# Designing a minibinder against a DUF5615 family PIN-like protein

The target is a bacterial DUF5615 family PIN-like protein.

Target sequence: MAIAYYADVHVPSAVTEGLQRREVDVVTSADDGTREWADEELLRRATELGRVLVTQDRDFLGIAADWRAGGRMFAGIVYSHQERMAVGQLVHQLELLAKCGEPGELLNQVYYLPLR

Starting binder sequence: SLRALYNRIMSIKGELDGIPDEFFAELRDIFEKYLGEDPNENKDISLEEKEKLLSELVALYDKYEPEGTPEASDEQIILKILMARLREAIANQ

All structures and binding effects here are computed predictions that experiments would have to confirm.

## Binder helices 4 and 1

Round 1 made I77M in the binder's helix 4, where the isoleucine rested against target Q93, L96 and L115. The mutation was predicted to be tolerated, and the starting design remained the running best. Methionine kept the same partners, suggesting that a flexible, unbranched nonpolar chain also suits this site.

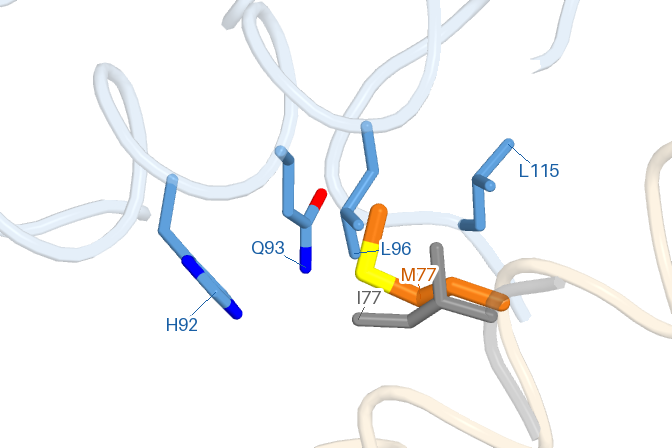
I77M beside target H92, Q93, L96 and L115, with the old side chain gray, the new one orange and target residues blue. Here and below, any dashes link polar atoms that lie close in one sampled model; only those that persist from model to model count as bonds in the text.

Round 2 combined R8M+I12V in helix 1. R8 had hydrogen-bonded to the target backbone at M1 and G101, and I12 had lain against target K99 and C100. Predicted binding was weaker, and the pair was dropped. The model could not place the binder reliably. Methionine cannot replace arginine's hydrogen bonds, but this round alone could not assign blame.

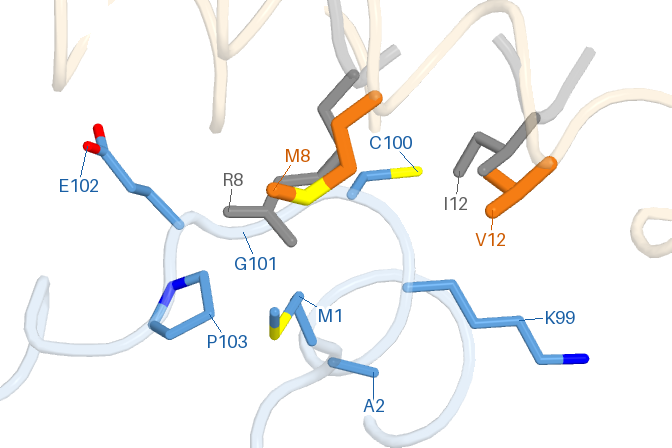
R8M+I12V near target M1, A2 and K99 through P103.

Round 3 tried A4K, at a helix 1 position that only grazed target E102. Predicted affinity held steady, and alanine stayed. Lysine remained just as peripheral, forming no salt bridge despite the nearby acid.

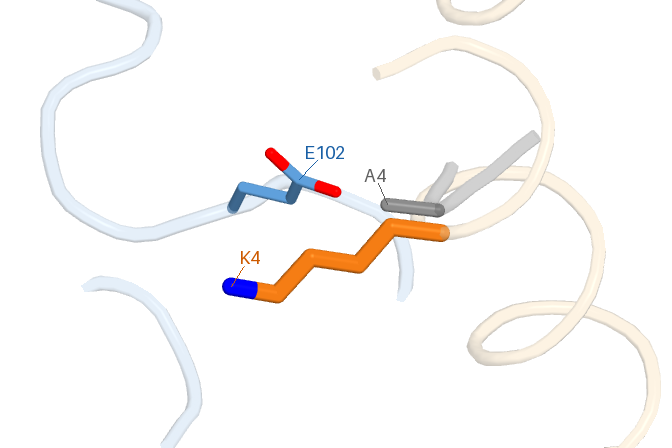
A4K near target E102.

Round 4 paired R8Q+E88Q, replacing the backbone-binding arginine and a helix 4 glutamate with no lasting target contact. The pair was expected neither to help nor to hurt, and was set aside. Q8 hydrogen-bonded to the backbone of target K99 and G101, while Q88 stayed clear. In this setting, an amide apparently could take over part of arginine's role.

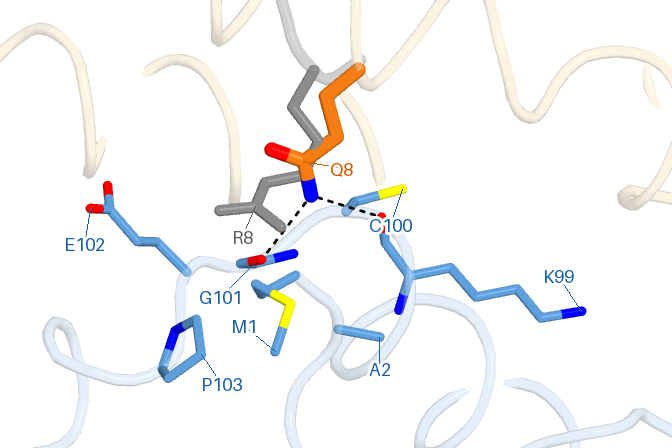
R8Q near target M1, A2 and K99 through P103.

In round 5, I9V+E88T shortened a helix 1 side chain touching target C100 and again altered the unengaged position 88. By the model, the design was about as likely to bind, so the running best stood. Valine still reached C100, and threonine found no steady partner.

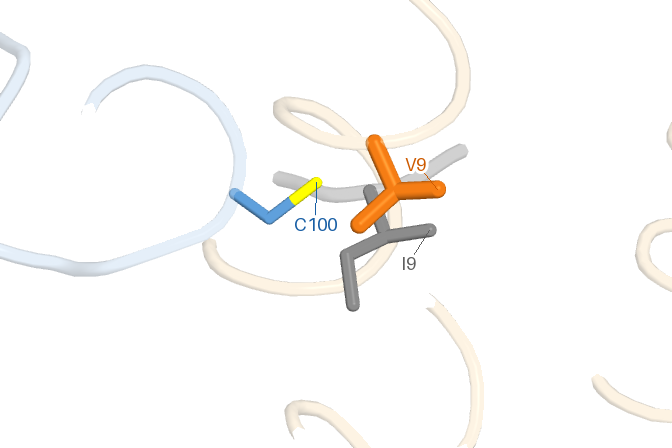
I9V beside target C100.

Round 6 introduced D74H+I77R in helix 4. D74 had hydrogen-bonded to target H92, and I77 had sat against target Q93, L96 and L115. Predicted affinity decreased, and neither mutation was kept. No dependable binding arrangement emerged. Placing a charge among leucines or disturbing the H92 bond could each have contributed.

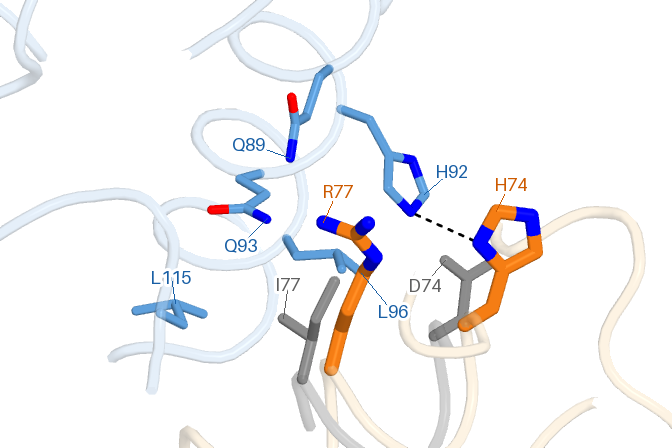
D74H+I77R with target Q89, H92, Q93, L96 and L115.

Round 7 tested I12V alone, at the position facing target K99 and C100. It was predicted to be advantageous and became the running best. Valine only brushed those residues, while binder R8 added a hydrogen bond to the target's K99 backbone and binder I78 met target C100. The smaller side chain may have let its neighbors settle differently. This also made R8M the likelier culprit in round 2.

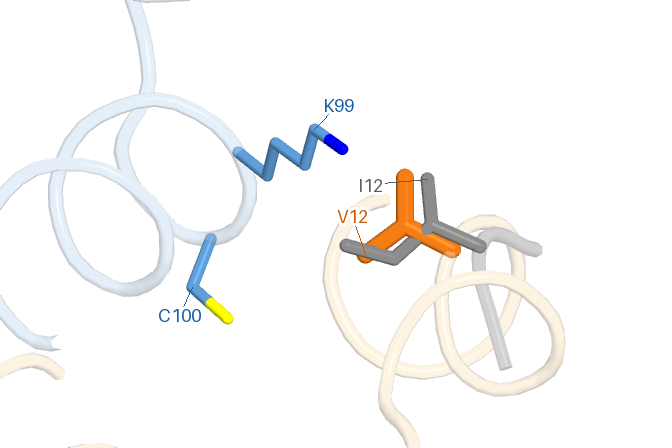
I12V beside target K99 and C100.

## The loop before helix 4 and the contacts around target K99

Round 8 made E32D+E71Y. E32, in helix 2, had no persistent target contact, while loop residue E71 hydrogen-bonded to target Q89. Predicted affinity increased greatly, and both mutations entered the running best. D32 remained unengaged, but Y71 lay against P114 and R116 at the target's C-terminus. Binder A72 gained a backbone-to-backbone hydrogen bond with target L115, and binder D17 a salt bridge with target R22. Better seating of the loop is a plausible explanation, although the two mutations were not separated.

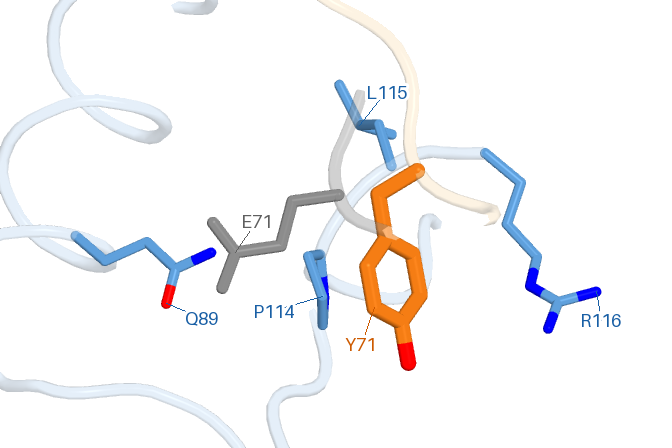
E71Y with target Q89, P114, L115 and R116.

Round 9 tried E15D in helix 1, where the glutamate formed a salt bridge with target K99. The mutation was predicted to be tolerated but was not adopted. The shorter aspartate only skimmed target E95 and K99, so this salt bridge seemed dispensable.

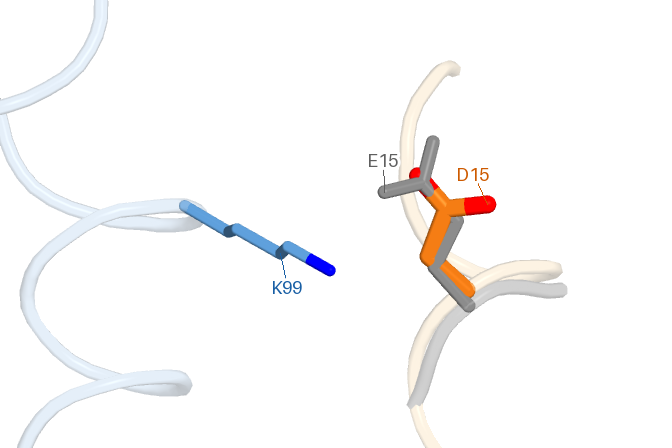
E15D near target K99.

Round 10 joined V12E+R85T. V12 had touched target K99, and R85, in helix 4, had formed a salt bridge with target E102. Predicted binding was essentially unchanged, as was the running best. E12 lay along K99 without a salt bridge, T85 hardly reached target E102 or E105, and binder E15 lost its bridge to K99. Either these charge pairs mattered little or the mutations offset each other.

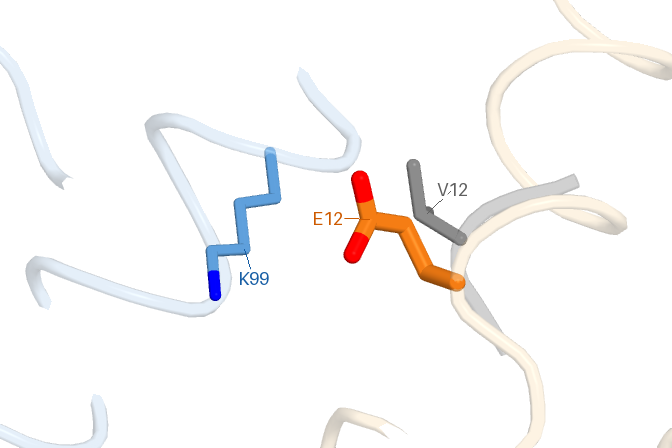
V12E beside target K99.

Round 11 combined R8Q+A72F. R8 had been bonding to the target backbone at M1, K99 and G101, while loop residue A72 bonded through its backbone to target L115 and touched target R116. By the model, this design was far less likely to bind, and it was discarded. Its position on the target was uncertain. Since glutamine had been tolerated in round 4, crowding by phenylalanine was the stronger suspect, though the binder had changed since then.

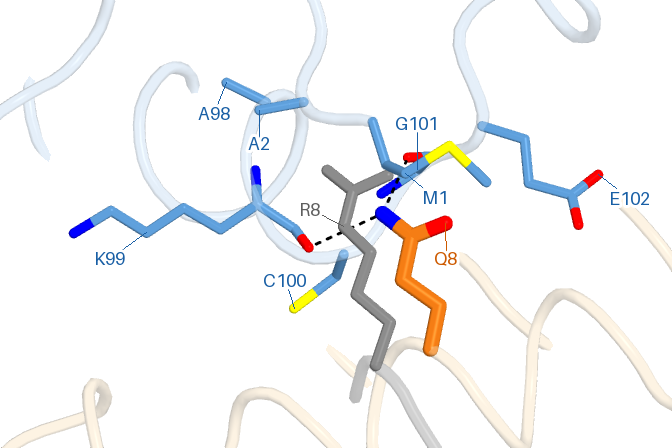
R8Q near target M1, A2 and A98 through E102.

## Facing the target's C-terminus and nearby leucines

Round 12 made Y71E+K80I. Y71 had rested on target P114 and R116, whereas K80, in helix 4, scarcely reached R116. The pair was expected to help and became the running best. The restored E71 returned to target Q89, and I80 packed against target L115 and R116. Isoleucine may suit this spot because it covers nonpolar surface without putting a positive charge beside arginine. Neither mutation was isolated, but the tyrosine was evidently unnecessary in this combination.

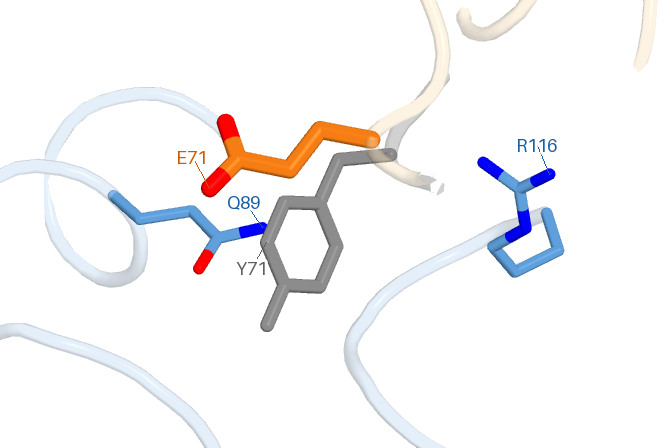
Y71E with target Q89 and R116, with the previous binder superimposed on the new pose.

Round 13 tested I77F, again at the position against target Q93, L96 and L115. Predicted affinity decreased sharply, so isoleucine stayed. The ring kept those partners and also reached target L97 and L113, but binder I80 lost contact with target R116. A rigid aromatic group may be too bulky where methionine had fitted, even though it touches more of the target.

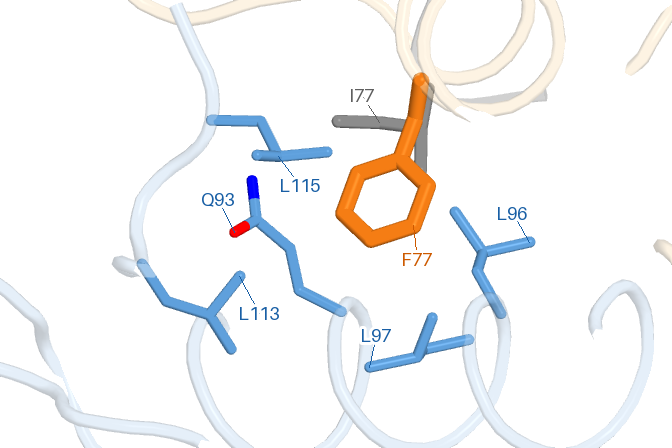
I77F among target Q93, L96, L97, L113 and L115.

In round 14, A72D replaced the loop alanine lying against target R116. It was predicted to be severely damaging and was rejected. Aspartate made no salt bridge with R116 and only grazed target L115, while binder P70 lost its backbone hydrogen bond to R116. Together with round 11, this suggested that the loop needs a small, uncharged residue here.

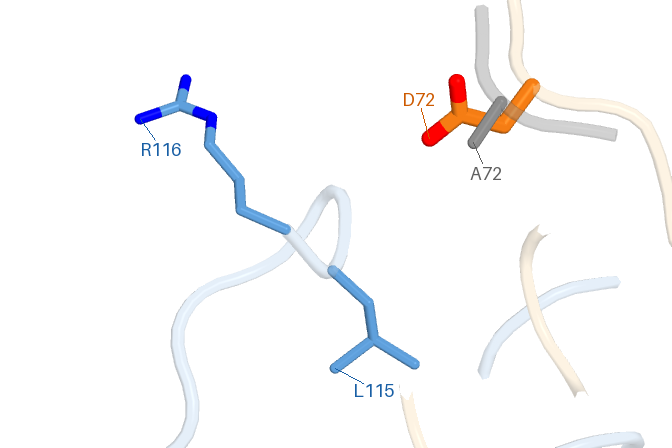
A72D near target L115 and R116.

Round 15 paired A4E+I77K, altering the alanine at the fringe of target E102 and the isoleucine against target Q93, L96 and L115. Predicted binding was much weaker, and the running best was retained. E4 stayed marginal, and K77 kept isoleucine's partners. A charge among leucines was the likelier problem, consistent with round 6, although repulsion between E4 and E102 could not be excluded.

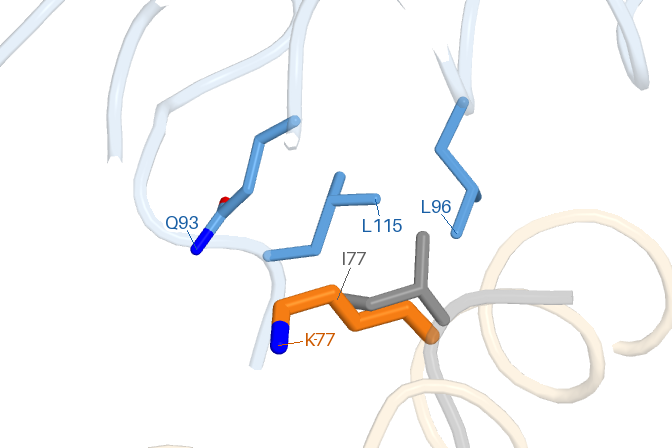
I77K against target Q93, L96 and L115.

## Around target C100 and E102

Round 16 changed two loop residues with L16M+E71D. L16 had contacted target K99 and C100, and E71 had touched target Q89. The pair was expected to hurt considerably and was not carried forward. M16 now met target L96 and C100, while D71 hydrogen-bonded to Q89 and formed a salt bridge with target R116. These apparently favorable contacts did not explain the result.

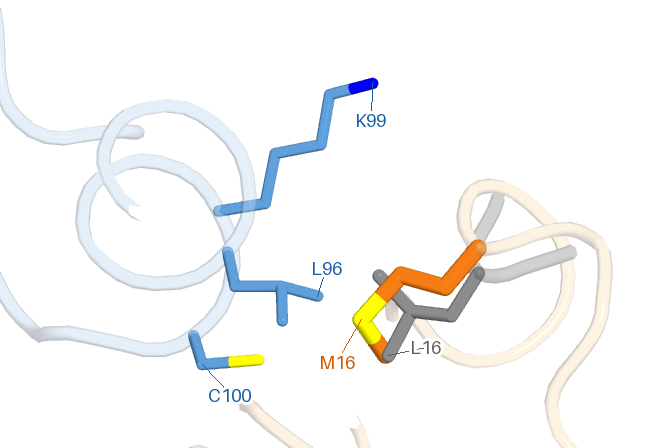
L16M with target L96, K99 and C100.

Round 17 made R8V+V12E. Besides its backbone hydrogen bonds, R8 had leaned on target A2 and E102, while V12 lightly touched target K99. Predicted affinity decreased, and both mutations were dropped. V8 contacted only target C100, E12 lay against K99, and binder L16 lost its hold on both. Because V12E had been tolerated in round 10's pair, the loss of arginine's hydrogen bonds was the more probable cause.

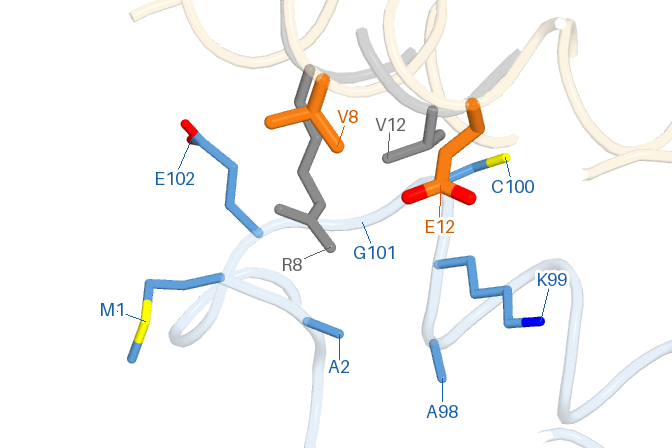
R8V+V12E near target M1, A2 and A98 through E102.

Round 18 tried R8Y+R85H, replacing the backbone-binding R8 and the arginine that formed salt bridges with target E102 and E105. The model made this design much less likely to bind, leaving the running best in place. Y8 lay against target C100 through E102 but hydrogen-bonded only to the M1 backbone, and H85 offered just a hydrogen bond to E105. Given the earlier tolerance of R85T, tyrosine may have mattered more, though neither mutation was tested alone.

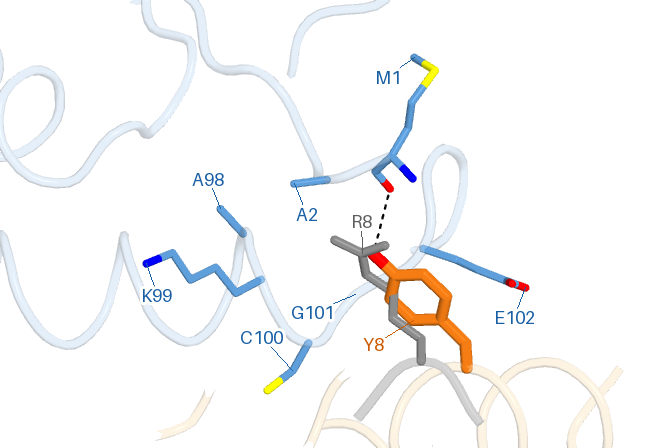
R8Y near target M1, A2 and A98 through E102.

## What the target asks of a binder

The best design overall came from round 12 and differed from the start by I12V+E32D+K80I. Its predicted binding was much stronger than the starting design's, and its interface was modelled with confidence.

Final binder sequence: SLRALYNRIMSVKGELDGIPDEFFAELRDIFDKYLGEDPNENKDISLEEKEKLLSELVALYDKYEPEGTPEASDEQIILIILMARLREAIANQ

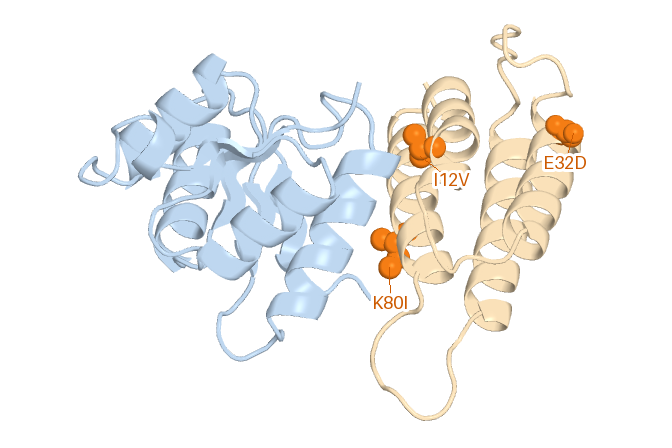
The final complex, with the target pale blue, the binder pale orange and side chains that differ from the start as orange spheres.

The predictions favor a nonpolar center, with binder I77, I78, I80 and I81 covering target L96, L97, C100 and L115, and binder I9 and L16 also meeting C100. Position 77 does best with isoleucine or methionine, position 12 with valine rather than isoleucine, and position 72 with alanine. D32 and I80 belonged to favorable pairs, but their separate contributions are unknown.

Around that center, the predictions favor a hydrogen-bond donor at binder position 8, preferably arginine, to reach the target backbone at M1, K99 and G101. Binder D74 engages target H92, and binder R85 pairs with target E102 and E105, though R85 was replaceable in one combination. They argue against a ring or positive charge at binder position 77, bulk or negative charge at 72, and a nonpolar or aromatic residue at 8.